A valine on a β-strand, its backbone open to hydrogen bonding, is the most distinctive residue of this site on adenylate kinase. Polar loops and helices carrying charged side chains surround it. The binder is a nanobody, numbered sequentially along its chain rather than by an antibody scheme. Every structure and outcome here comes from a model's prediction, not from an experiment.

Target: MNIPKTLIVMGRSGSGKGTQIELLKKQIISNQREVYHFESGHLFRQMVKGDGYTSDRLRDIIKKGELVPDFLTDWLLVGDLVQNLDDPEQILILDGYPRTLHQVDTLDRALDYYNRADDVVVIHIEVSEEEVRRRMTERGRTDDVDREAIENRITFYNEKVLPSLELLREKKNYKVFDIDGEGSVESIHQSIKEILQD

Starting nanobody: EVQLVESGGGLVQAGGFLRLSCELRGSTLTPRYMAWFRQAPGKEREFVAGMKRTPIYAEFVKGRFTISRDNAKSTVYLQMSSLKPEDTAIYFCARPLDTRDLEDLDNYDYWGRGTQVTVSS

Folding the sequences together gives this model.
């Protein structure tokens, strides 16, 4: 199995990224490689729960449905990389980053710094907006705030994340693969394995 | 398939020492990322020490236990000194799913069978 040094997993909220990443981690470990998984959502939730001026501002931004500033997301990435990217042989999985054009630029610089700029695979798990709405509604979210939050996530993805993905497609050092995310967990995992076997 | 093979447990008197070993079999993997956990009777498994570039230790064993590795033997060691009766537990080595956050119990699917350490007063 030919596992690249850096894997970026992209997809809408509700696309099943988390499940696929956990299966992927087990596959990589069974191939005697070591994984470092950066997950931006977890780190944002920690910052939201924190005390202080930055966390207060962030809670307000999220409540209003506004965009989280790039410098905060970059702070989370860079801080986490400095602490956890520990040797050149770790397989880096990026989950929830990049999400903007600015973040793609930061990522390029970070990968170049760590000598990883030439070995990047992007796995894009595609799920339609309609299917995302269905999956998120089925989780018992019925109030107007929850519905507005779902629509804000869809809008953010369309306006920021998808253009970032298109920029990655244009770059020579990123290999982008689109996978149908509306199939079974098993079929999606098999598609990912096929990408990594070459 | 990676197998974790532990040895070195036993009965010692308080103030004594033991050296636990965990050999990775069925792998050419250098043991760069490994952890020791322990479980006392009636308690949850708890983090003891983690092998990474700069090893990490639970606060309750800092200064008394040392984790190390021998890459040629694919083996990780836990050198335990100044042992106390409260160190009595089954000690497990484990290989993490994610090199991030070695203290997180949920980060492990690959465990040794455990080795009993009993410290008598």
């Amino acid at each position: 199995m030919n596992i690249p040094k850096t894997l970026i997993v992209m997809g809408r909220s509700g696309s099943g990224k988390g499940t696929q990443i956990e299966l992927l981690k087990k596959q990589i470990i069974s191939n005697q490689r070591e994984v470092y998984h950066f997950e931006s959502g977890h780190l944002f939730r920690q910052m939201v729960k924190g005390d202080g001026y930055t966390s207060d501002r962030l809670r307000d931004i999220i409540k209003k449905g506004e965009l989280v500033p790039d410098f905060l997301t970059d702070w989370l990435l860079v801080g986490d990389l400095v602490q956890n990217l520990d040797d050149p042989e770790q397989i880096l999985i990026l989950d929830g980053y990049p999400r903007t054009l600015h973040q793609v630029d930061t990522l390029d610089r970070a990968l170049d710094y760590y000598n990883r700029a030439d070995d990047v695979v992007v796995i894009h798990i595609e799920v339609s907006e309609e299917e995302v709405r269905r999956r998120m509604t089925e989780r018992g979210r019925t109030d107007d705030v929850d519905r507005e939050a779902i629509e804000n996530r869809i809008t953010f993805y369309n306006e920021k994340v998808l253009p970032s993905l298109e920029l990655l497609r244009e770059k020579k050092n990123y290999k982008v693969f689109d996978i149908d995310g509306e199939g079974s967990v098993e079929s999606i995992h098999q598609s990912i394995k096929e990408i990594l076997q070459d | 398939e990676v197998q974790l093979v532990e040895s070195g447990g036993g009965l010692v008197q308080a103030g004594g020492f033991l050296r636990l070993s965990c050999e990775l079999r069925g792998s050419t993997l250098t043991p760069r990322y490994m952890a020791w956990f322990r479980q006392a009777p009636g308690k949850e498994r708890e983090f003891v020490a983690g092998m990474k570039r700069t090893p990490i230790y639970a606060e309750f064993v800092k200064g008394r236990f040392t984790i190390s590795r021998d890459n040629a033997k694919s083996t990780v060691y836990l050198q335990m000194s100044s042992l106390k009766p409260e160190d009595t537990a089954i000690y497990f080595c484990a290989r993490p799913l994610d090199t991030r956050d070695l203290e997180d119990l949920d980060n492990y699917d690959y465990w040794g069978r455990g080795t009993q350490v009993t410290v008598s007063s």

The valine is the target's V35. At the start, the nanobody's CDR3 lies against it and reaches the neighboring helices, while CDR1 and CDR2 meet the target loops around Q32 and D86.

## Variant 1: Y110F

Y110F, in CDR3, ranks about the same as the starting design. Both rings rest against the target's I29, so the tyrosine hydroxyl seems to add little to this hydrophobic contact. The starting design remains the current lead.

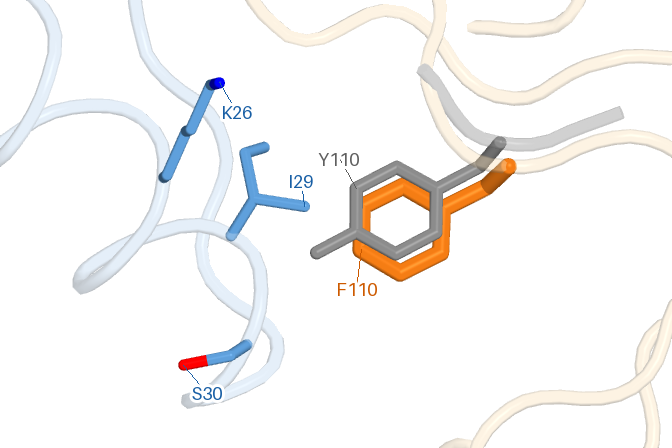
Y110F near target K26, I29 and S30, with the old side chain gray, the new one orange and target residues blue. Here and below, any dashes link polar atoms that lie close in one sampled model; only those that persist from model to model count as bonds in the text.

## Variant 2: R95Q

With R95Q in CDR3, computed binding is essentially unchanged. Arginine donates hydrogen bonds to the backbone of target I29 and R33, whereas the shorter glutamine only leans on I29. Meanwhile, binder R32 and Y33 gain backbone hydrogen bonds to target E34, and binder T99 now touches it too, which may offset the loss. The swap is not kept.

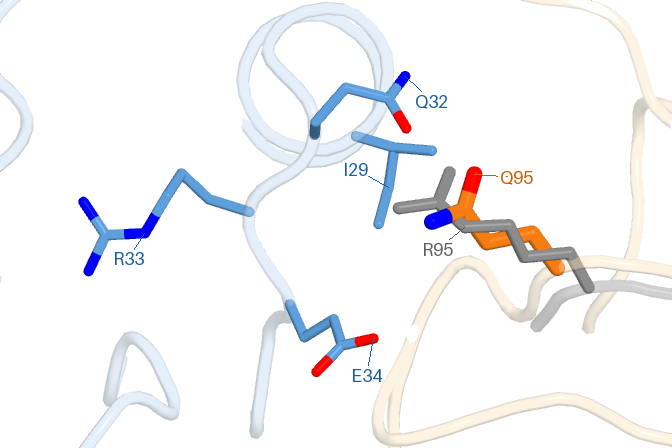
R95Q with target I29, Q32, R33 and E34.

## Variant 3: S27I

S27I, in CDR1, is predicted to strengthen binding. Serine's hydrogen bond to target Q32 disappears, and isoleucine only grazes that residue. Binder R32 and Y33 gain backbone hydrogen bonds to target E34, so the loop may sit better. Those bonds also appear with R95Q, without a net benefit, so the contacts leave the gain partly unexplained. This becomes the current lead.

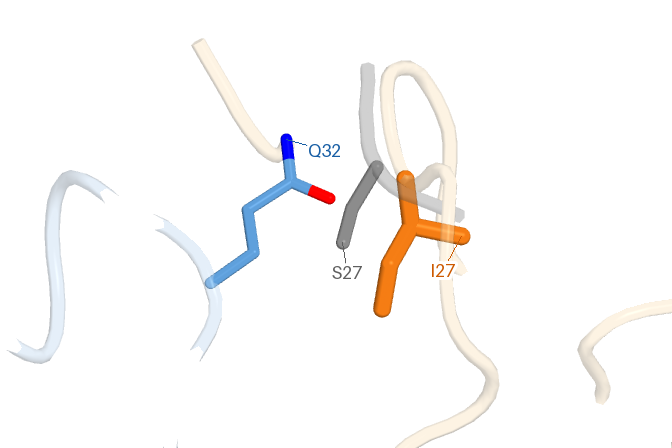
S27I beside target Q32.

## Variant 4: D109E

D109E, in CDR3, ranks level with the current lead. Either acid forms a salt bridge with K26 on a target helix, and the flexible lysine presumably accommodates the extra methylene. Framework residue V2 loses its contact with target Q32 at no evident cost. D109 stays.

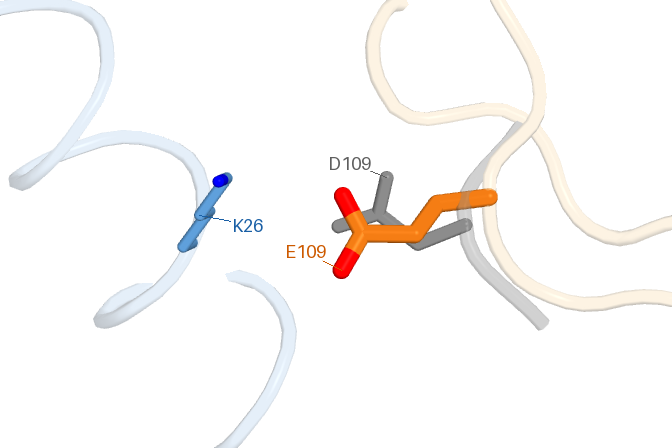
D109E beside target K26.

## Variant 5: I27S and D98Y

Together, I27S in CDR1 and D98Y in CDR3 are predicted to destabilize the complex severely. No reliable pose emerges. In the current lead, D98 fits against target K25 and H37, pairing with the lysine's charge and hydrogen bonding to the histidine's backbone. Since I27S only restores the starting serine, the bulky tyrosine is the likelier cause, though it is not tested alone. Both swaps are dropped.

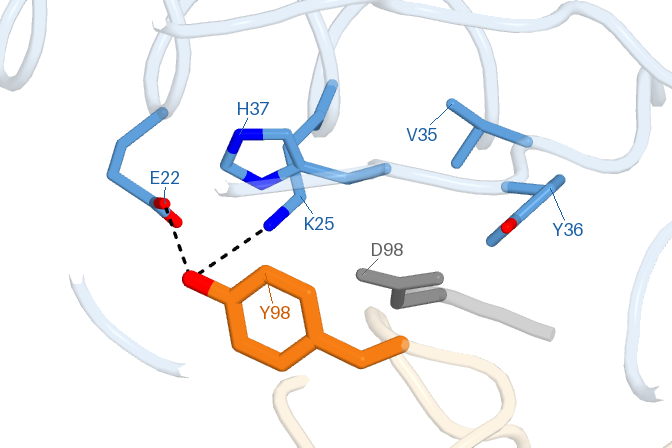
D98Y among target E22, K25, V35, Y36 and H37.

## Variant 6: R100L

Computed binding goes down sharply with R100L in CDR3. The model cannot place this variant with confidence. Arginine lies against target Y36 and ends in a salt bridge with D80. Leucine offers hydrophobic surface but has neither the reach nor the charge, which probably accounts for the drop. R100 stays.

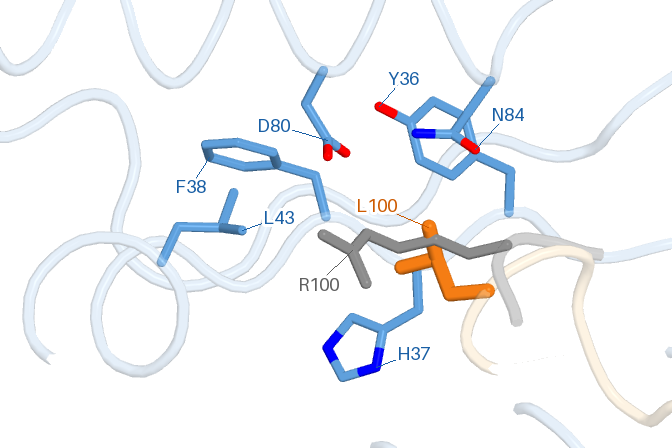
R100L laid onto the earlier design's pose, with target Y36, H37, F38, L43, D80 and N84.

## Variant 7: D109G

D109G is far inferior by the score. Glycine gives up the salt bridge to target K26 and makes no lasting contact. Binder L29 settles against target Q32, R33 and E34, while binder V2 and G26 let go of Q32 and binder R32 loses its backbone bond to E34. Given that glutamate is tolerated, the charge likely matters, although glycine may also loosen CDR3. The current lead stands.

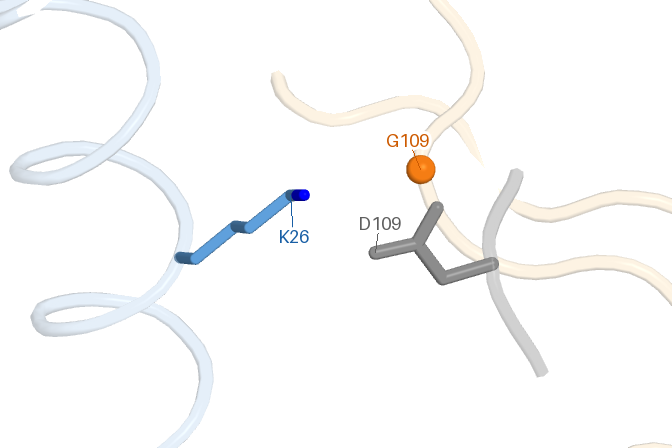
D109G beside target K26.

## Variant 8: T99N

T99N, in CDR3, ranks far worse and yields no trustworthy pose. Threonine pairs backbone to backbone with target V35, makes further hydrogen bonds to the V35 backbone and to Q90, and nestles against E34 and V35. Asparagine is also polar, but it lacks the β-branching that favors an extended backbone, and its polar atoms sit farther out. Either difference could spoil the fit, and T99 is retained.

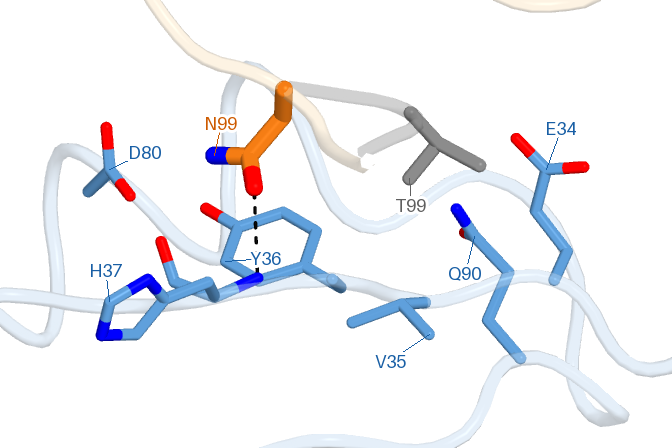
T99N among target E34, V35, Y36, H37, D80 and Q90.

## Variant 9: D98N

Computed binding goes up with D98N. Asparagine gives up the contact and salt bridge with target K25, yet still touches H37 and hydrogen bonds to its backbone. Elsewhere, binder I27 closes in on target Q32, and binder R32 reaches target E89. A neutral amide of similar size may hold that backbone bond at a lower cost for shedding water. This is the new current lead.

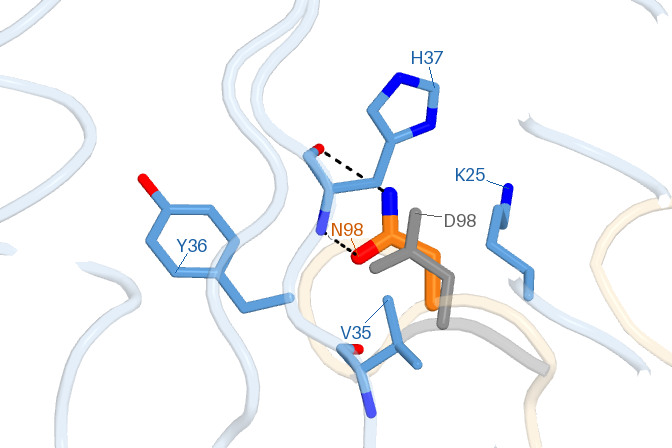
D98N with target K25, V35, Y36 and H37.

## Variant 10: I27L

I27L makes no real difference to computed binding. Leucine sits against target Q32 much as isoleucine does, suggesting that the branching pattern matters little here. Binder R32 loses its contact with target E89, and I27 stays.

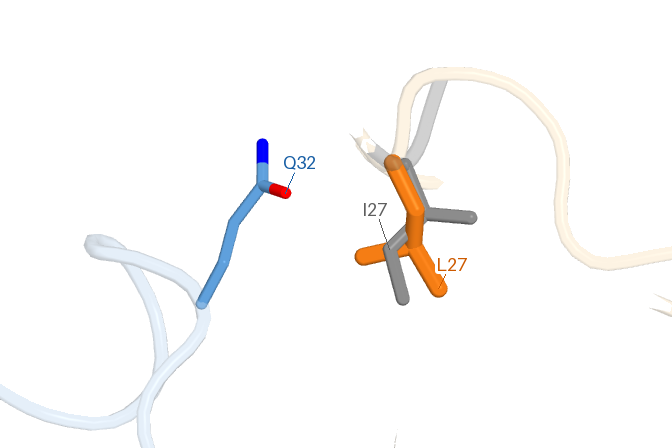
I27L beside target Q32.

## Variant 11: P96S and T99L

The CDR3 pair P96S and T99L is predicted to weaken binding greatly. The model finds no dependable pose. Proline only brushes target I29, but may stiffen the loop. Leucine lacks the hydroxyl that threonine offers to the target's V35 backbone and Q90. The T99N result makes position 99 a suspect, but the two effects cannot be separated. Neither swap is carried forward.

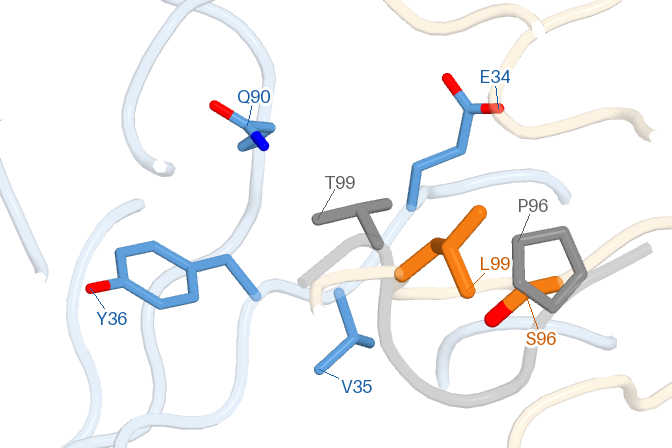
T99L and P96S laid onto the earlier design's pose, with target E34, V35, Y36 and Q90.

## Variant 12: P31V and N98Y

Combining P31V in CDR1 with N98Y ranks far worse, leaving the pose unresolved. P31 has only marginal contact with target E34, whereas N98 holds the H37 backbone. Both variants with tyrosine at 98 fare poorly, which suggests crowding, though losing the proline could also reshape CDR1. The current lead is unchanged.

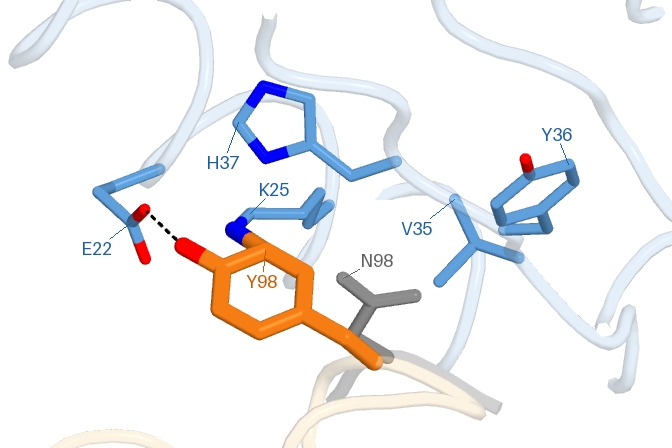
N98Y among target E22, K25, V35, Y36 and H37.

## Variant 13: N98K

N98K alone is predicted to destabilize the complex heavily. No convincing pose is found. Lysine is probably too long to reproduce asparagine's hydrogen bond to the target's H37 backbone, and it could bring positive charge close to target K25. N98 stays.

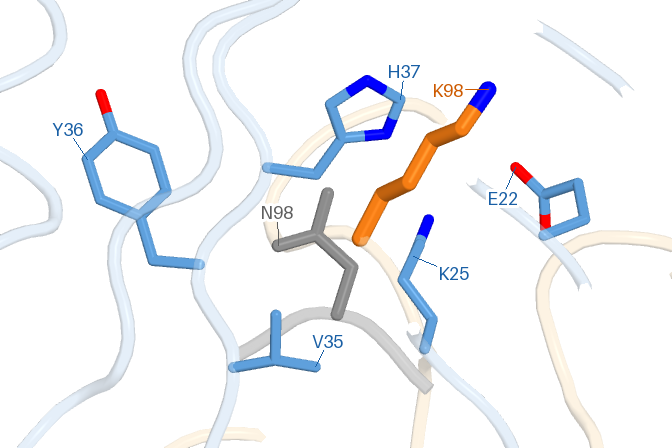
N98K among target E22, K25, V35, Y36 and H37.

## Variant 14: L29Q and Y110R

L29Q in CDR1 with Y110R in CDR3 is superior by the score. The contacts do not explain why. Position 29 goes from a backbone hydrogen bond with target Q32 to a faint touch, position 110 no longer holds target I29, and binder R32 loses target E89. Polar side chains may suit these spots if they face solvent, but neither swap can be credited alone. Both enter the current lead.

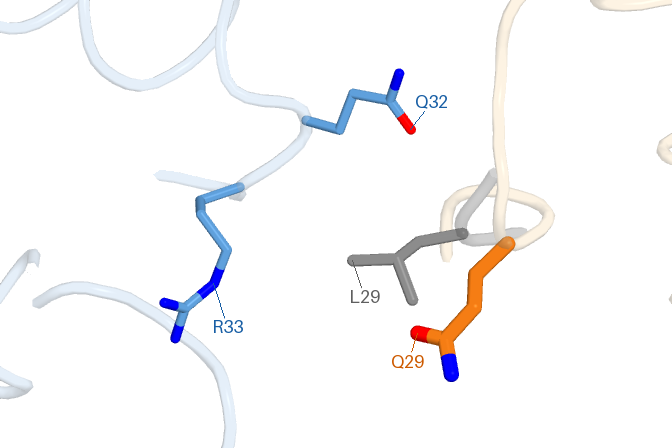
L29Q beside target Q32 and R33.

## Variant 15: T28S

T28S, in CDR1, is on a par with the current lead by the score. Serine keeps both the backbone and side-chain hydrogen bonds to target Q32, so threonine's methyl appears dispensable. T28 stays.

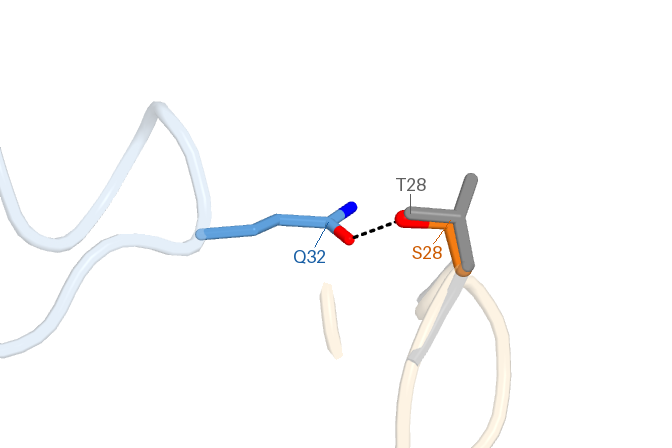
T28S beside target Q32.

## What the target wants

The best design overall is variant 14, carrying S27I, L29Q, D98N and Y110R. It ranks far better than the start, and its interface is predicted with confidence.

Final nanobody: EVQLVESGGGLVQAGGFLRLSCELRGITQTPRYMAWFRQAPGKEREFVAGMKRTPIYAEFVKGRFTISRDNAKSTVYLQMSSLKPEDTAIYFCARPLNTRDLEDLDNYDRWGRGTQVTVSS

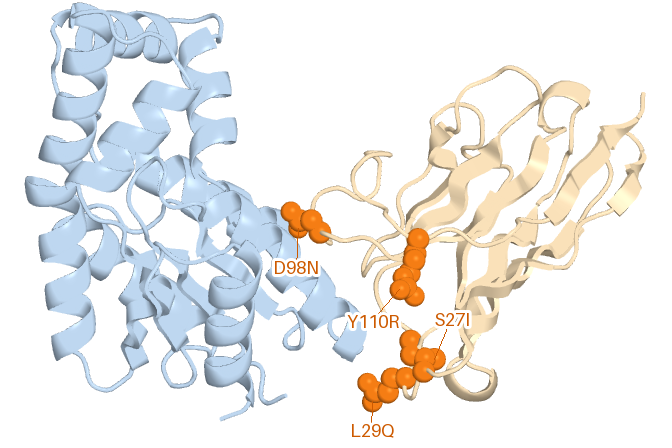
The final complex, with the target pale blue, the binder pale orange and side chains that differ from the start as orange spheres.

The predictions favor a CDR3 fitted closely to the target's strand, with asparagine at 98 for the H37 backbone and threonine at 99 for V35 and Q90. They also favor two salt bridges, from arginine at 100 to target D80 and from either acid at 109 to target K26.

Around target Q32, they favor isoleucine or leucine at binder position 27 and accept either small hydroxyl side chain at 28. Binder R32, Y33 and R53 cover target E34 and the D86 loop in the model, but are never varied. Position 95 tolerates glutamine, and 110 need not be aromatic, at least alongside L29Q.

The things to avoid, by these predictions, are long or bulky side chains at 98, replacing the threonine at 99, and removing the charge at 100 or 109.